Interviewer: The target is a type III effector protein from Streptomyces: MTRPEALAAVLTDLRAHQVDPGPDGFFTALRHIDLLGHLALRFTADAHHLLSEEIPTTNPAQDALRSSRAAATIGRALAHYTQALPALTKVSDPASRTTINAQLEAIPHHSALRRHLDAAQRTLDEARIELTGAVPPLPTRKASADAKPPATPRPLHRRGL

The starting minibinder is: SNYDFSKGAGEPFPAEFVIEWLEDKAEENPDNPKLVEGIEQAVDALEFGLVSSDADIKKFAYALVKKLGLSDDDFEDMVEDVRRKARQ

Computed backbone of the complex, before any changes:
Amino acid sequence: MTRPEALAAVLTDLRAHQVDPGPDGFFTALRHIDLLGHLALRFTADAHHLLSEEIPTTNPAQDALRSSRAAATIGRALAHYTQALPALTKVSDPASRTTINAQLEAIPHHSALRRHLDAAQRTLDEARIELTGAVPPLPTRKASADAKPPATPRPLHRRGL
Amino acid sequence: SNYDFSKGAGEPFPAEFVIEWLEDKAEENPDNPKLVEGIEQAVDALEFGLVSSDADIKKFAYALVKKLGLSDDDFEDMVEDVRRKARQ
Repeated sequence: MTRPEALAAVLTDLRAHQVDPGPDGFFTALRHIDLLGHLALRFTADAHHLLSEEIPTTNPAQDALRSSRAAATIGRALAHYTQALPALTKVSDPASRTTINAQLEAIPHHSALRRHLDAAQRTLDEARIELTGAVPPLPTRKASADAKPPATPRPLHRRGL
Repeated sequence: SNYDFSKGAGEPFPAEFVIEWLEDKAEENPDNPKLVEGIEQAVDALEFGLVSSDADIKKFAYALVKKLGLSDDDFEDMVEDVRRKARQ
């Protein structure tokens, strides 16, 4: 199975099986996380093999870079799935449905769940485009001159990880 | 004060028409970003099936309207709009 075919199969499975509140939704999320993790590992291994000697392809360094970029983009989709898990946990608690007030308090968690799952699918479409080489040419850096930078969070670094 | 839910007891109150009313309310108030954001979150939750029965949906919708800072008159408008659409 080619890399684009493997990604398309995973994306089809994500679209076919909704992550709904409850234990079945947790099982679906676990399955999708497993598929995405496996796919990222495969694309990393492909990049390693393409950079190894005697690969019969026109430009193995470019193919390795394309596979590595797709793996990184799949990692972002995986991050959205794991970031959805606290929200999924809260909305899956039966206590969230026992009173009107509990249901109102759960609204932001339902919204967070939906938004992360949607972002994961959009991110996987980016990886699909990267694998096919169908990245549209973007205008030069002049197009970014009007944008103000968003507030950028600084990554927290832990010494001795 | 409390709304009299015995009025219209047994009438269908489909979540899809509640969602439509909420989306229309947001479009009517583009200058109120807090209301618009609250409506967007509520629509996301309703689309996940947060409330599973029509009777529960109407009580939830009243409490939601009040939480969004809307009036009892706004809720009566929702009830009439949902009733009208349910007849179609």

Designer: All structures and binding effects here are computed, and none has been tested experimentally.

Interviewer: How would L64V change the interaction with the target?

Designer: It is predicted to weaken it greatly. L64, in the binder's third helix, rests against target L104, and with valine no reliable bound arrangement emerges. The shorter side chain may fail to reach that hydrophobic partner.

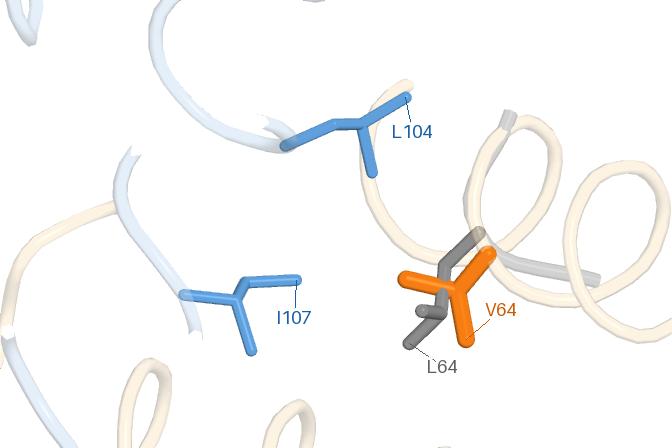
L64V beside target L104 and I107, with the old side chain gray, the new one orange and target residues blue. In every panel, a dashed line is a polar contact in that particular model; a bond that most other predictions lack is treated as absent in the text.

Interviewer: Does F48I strengthen binding?

Designer: No, predicted binding gets weaker. F48, in the binder's second helix, lies against target H110, L113 and R114. Isoleucine keeps the first two but misses R114, suggesting that the broad ring covers this patch better. The salt bridge from binder E40 to target R115 also disappears.

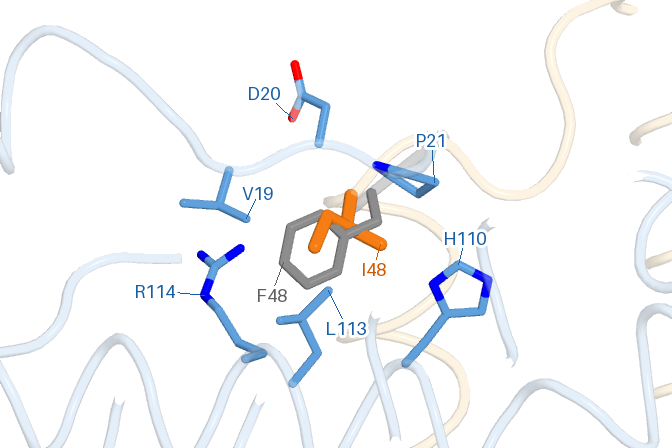
F48I with target H110, L113, R114 and the V19 to P21 loop segment.

Interviewer: After D44W, does binding go down?

Designer: Yes, it is expected to fall sharply. In the second helix, binder D44 hydrogen-bonds to target S111, contacts R114 and forms a salt bridge with R115. Tryptophan leaves the binding mode uncertain, plausibly because a bulky, uncharged ring suits this polar, positive patch poorly.

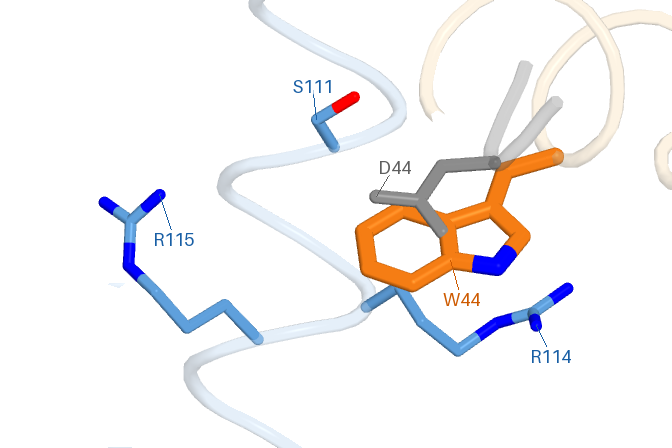
D44W with target S111, R114 and R115.

Interviewer: What's the effect of F48K on binding?

Designer: Negative, and strongly so in the prediction. With lysine replacing the ring that covers target H110, L113 and R114, no convincing complex forms. Losing hydrophobic surface while placing a positive charge near R114 may explain why it fares worse than isoleucine.

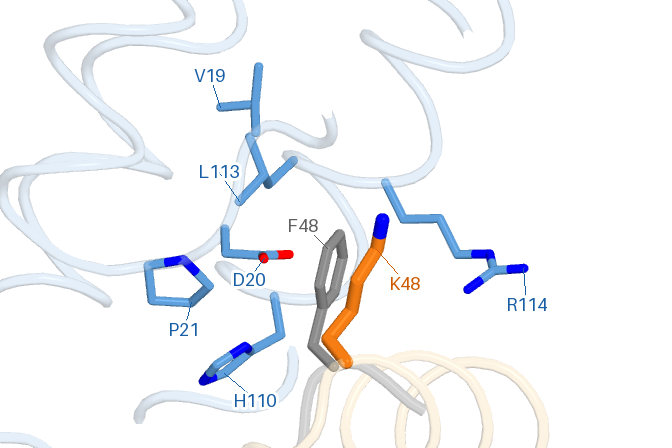
F48K with target P21, H110, L113 and R114.

Interviewer: Is the A45L variant a poorer binder than the current lead?

Designer: Yes, it is modelled as a much poorer one. Binder A45, in the second helix, tucks against target I107 and H110. The leucine variant cannot be placed with confidence, so the space may fit little more than a methyl group.

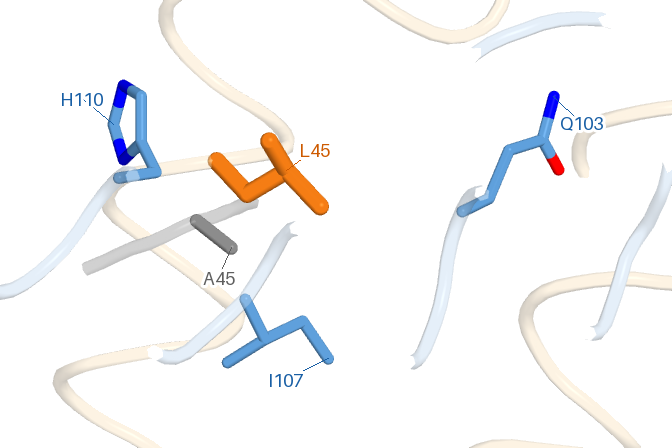
A45L with target Q103, I107 and H110.

Interviewer: Would you expect Q41L to loosen the binder's hold?

Designer: Yes, I would expect it to loosen considerably. Binder Q41, also in the second helix, meets target P108 and S111, whereas leucine yields no dependable complex. A polar amide may suit the neighboring serine better, though these contacts don't fully explain so large a loss.

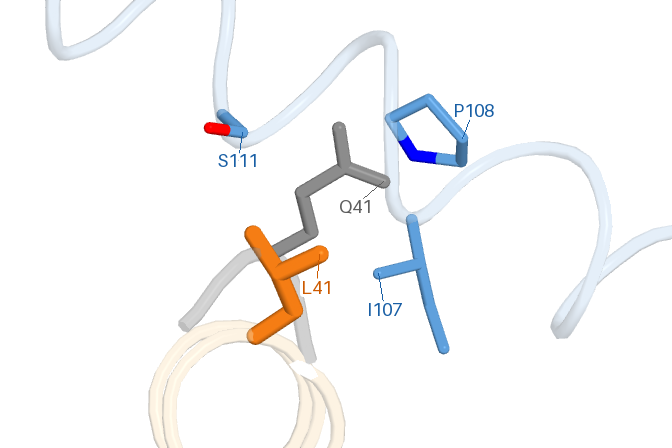
Q41L with target I107, P108 and S111.

Interviewer: How would V51E change the interaction?

Designer: It would weaken it, according to the prediction. V51, in the loop between the binder's second and third helices, has no consistent target contact. Glutamate only grazes target R97, without a salt bridge, and binder E40 loses its bridge to target R115. The added charge seems to earn little here.

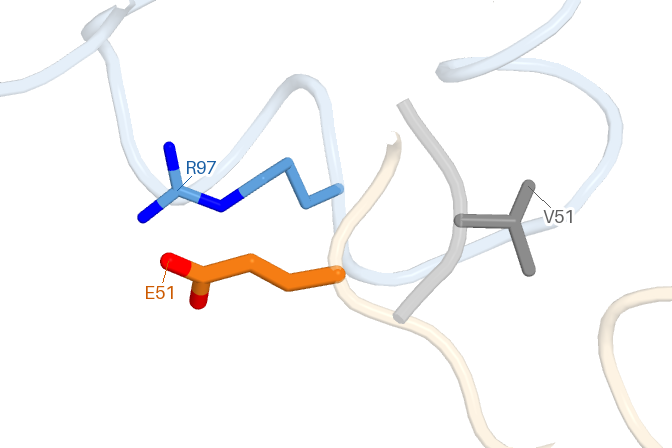
V51E with target R97.

Interviewer: Does L64M strengthen binding?

Designer: No, computed binding gets far weaker. Leucine's contact with target L104 gives way to an uncertain binding mode. Since shorter valine and flexible methionine both fare badly, leucine's shape probably matters, either against the target or within the binder.

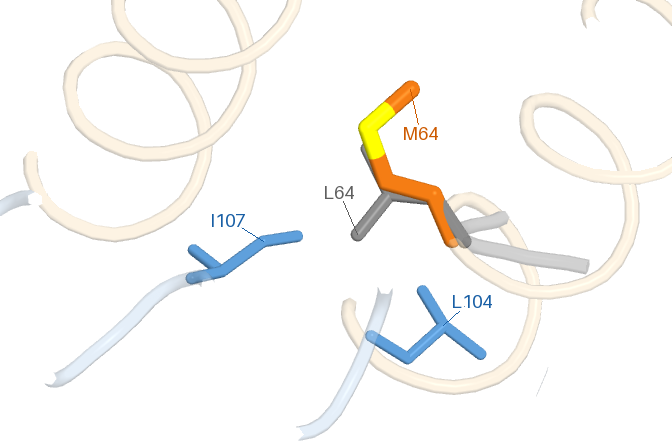
L64M with target L104 and I107.

Interviewer: Does binding drop after F60M?

Designer: Yes, the predicted drop is steep. F60, in the binder's third helix, spans target Q103, L104 and I107. Methionine gives no trustworthy placement, perhaps because a slim, flexible chain cannot replace a rigid ring across this largely hydrophobic surface.

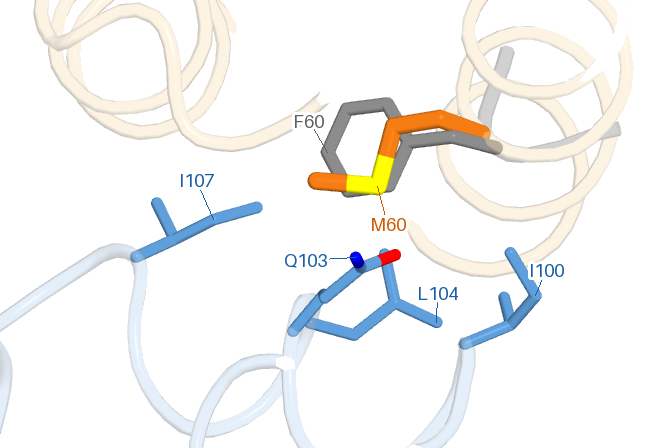
F60M with target I100, Q103, L104 and I107.

Interviewer: What does V51A do to binding?

Designer: Positive, as modelled, so this variant becomes the current lead. Where valine has no lasting contact, alanine brushes target R97 and Q103, while binder L64 loses its contact with target L104. Such light touches hardly explain the gain, but a side chain smaller than valine or glutamate may let the loop settle closer.

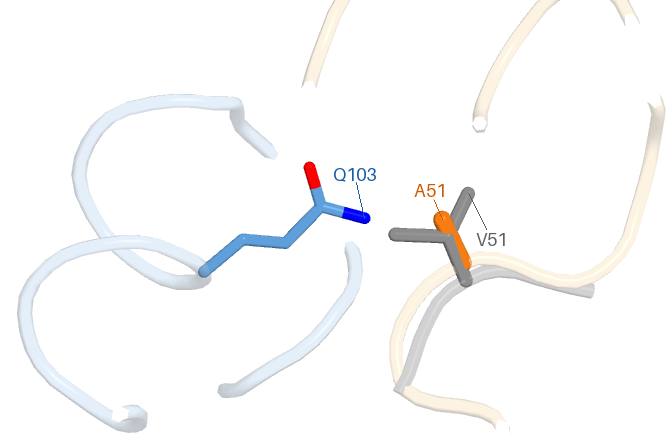
V51A with target Q103.

Interviewer: With K59A added, is the variant a poorer binder than the current lead?

Designer: Yes, it is predicted to be poorer. Binder K59, in the third helix, only skims target I100, and alanine does the same, so the contacts don't account for the loss. The lysine stays.

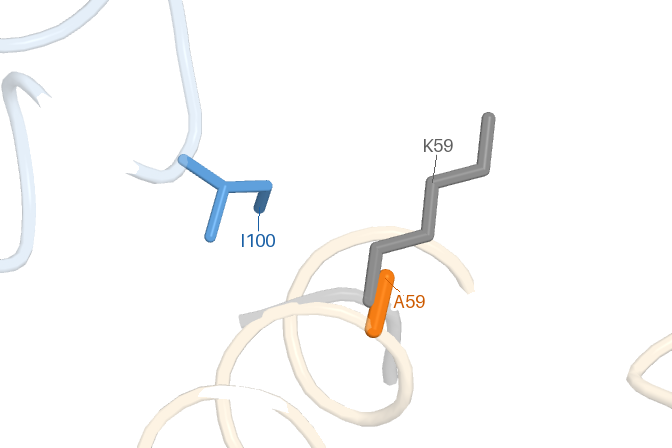
K59A with target I100.

Interviewer: Would you expect L50I to loosen the hold?

Designer: No, the modelled hold tightens. In the current lead, binder loop residue L50 lies against target R97, Q103 and H110, with a backbone hydrogen bond to R97. Isoleucine keeps the Q103 and H110 contacts, and the backbone bond moves to Q103. Branching nearer the backbone may favor a better-fitting loop shape. The current lead now carries L50I+V51A.

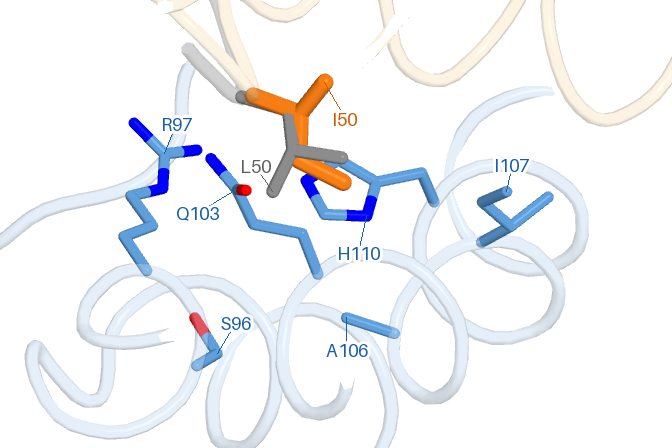
L50I with target R97, Q103, A106, I107 and H110.

Interviewer: How would I19Y change the interaction?

Designer: It is predicted to weaken it severely. Neither residue at this position in the binder's first helix touches the target consistently, yet the binder shifts. Binder E47 regains a salt bridge with target R114, and binder L64 meets target L104 again, but binder G49 loses its backbone hydrogen bond to target R97. The larger tyrosine may act indirectly, by disturbing the binder's own packing.

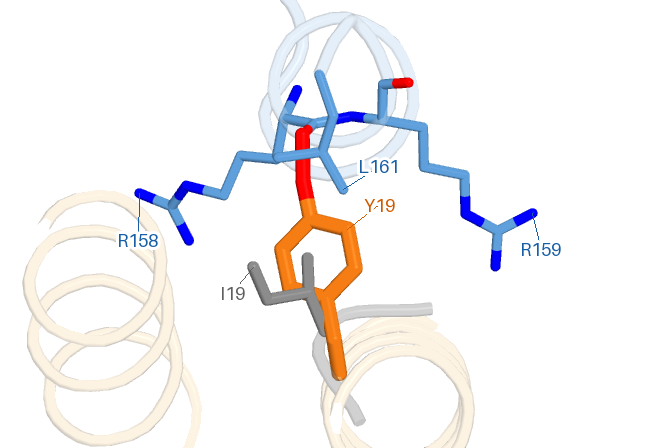
I19Y with target R158, R159 and L161.

Interviewer: Does E16D strengthen binding?

Designer: No, predicted binding stays about the same, and the current lead keeps E16. Neither acid at this first-helix position makes a stable target contact, which may be why shortening it matters little. The backbone bond from binder G49 to target R97 disappears here too, so losing it need not be costly.

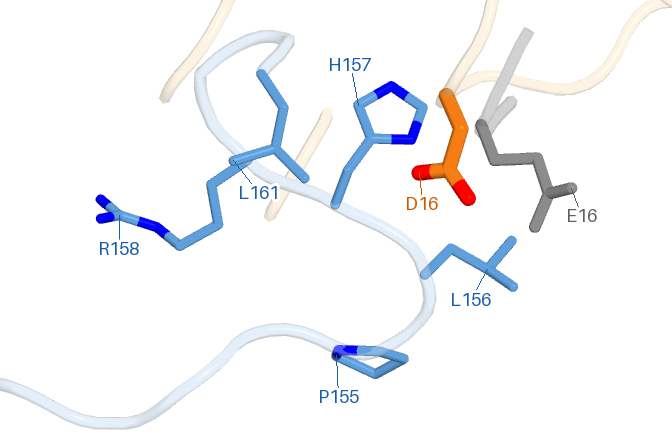
E16D with target P155, L156, H157, R158 and L161.

Interviewer: After I50D, does binding go down?

Designer: Yes, computed binding falls a long way. Aspartate gives up isoleucine's contacts with target Q103 and H110, including the backbone bond to Q103, and leans on target R97 instead. The binder shifts, and its G49 no longer bonds to R97. This position appears to need a hydrophobic side chain, even with an arginine nearby.

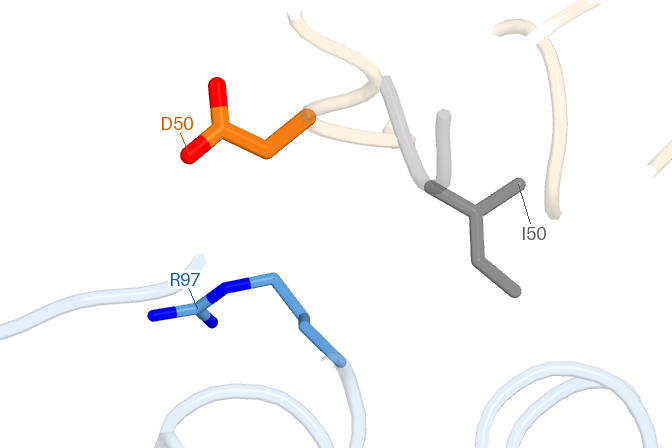
I50D with target R97.

Interviewer: Which variant is best overall?

Designer: L50I+V51A, which is predicted to bind far better than the start and has a confidently modelled interface. Its sequence is: SNYDFSKGAGEPFPAEFVIEWLEDKAEENPDNPKLVEGIEQAVDALEFGIASSDADIKKFAYALVKKLGLSDDDFEDMVEDVRRKARQ

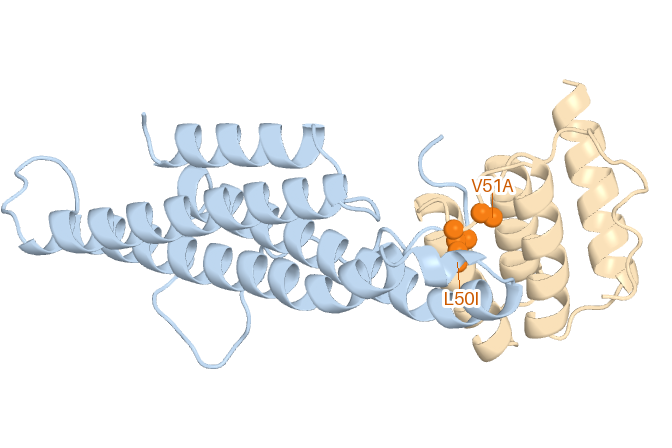
The whole L50I+V51A complex, with the target pale blue, the binder pale orange and the substituted side chains as orange spheres.

Interviewer: What does this target want from a binder?

Designer: The predictions favor two helices and their connecting loop fitted closely against the target's helical surface from R97 to R114. On the binder's second helix, they favor polar Q41 at target S111, acidic D44 at S111 and R114, tiny A45 against I107 and H110, and aromatic F48 across P21, H110, L113 and R114.

In the binder's loop, they favor branched, hydrophobic I50 against target Q103 and H110, with a small alanine at 51. Binder G49 and I50 supply backbone hydrogen bonds to target R97 and Q103, respectively. On the third helix, aromatic F60 covers target Q103 and I107, while binder A63 and K67 meet target L104, with K67 also bonding to its backbone.

The predictions also favor keeping binder I19, K59 and L64, despite their having little or no direct contact in the final complex. They argue against bulk at binder positions 44 and 45, leucine at 41, removing the ring at 48 or 60, a positive charge at 48, and acidic side chains at 50 or 51.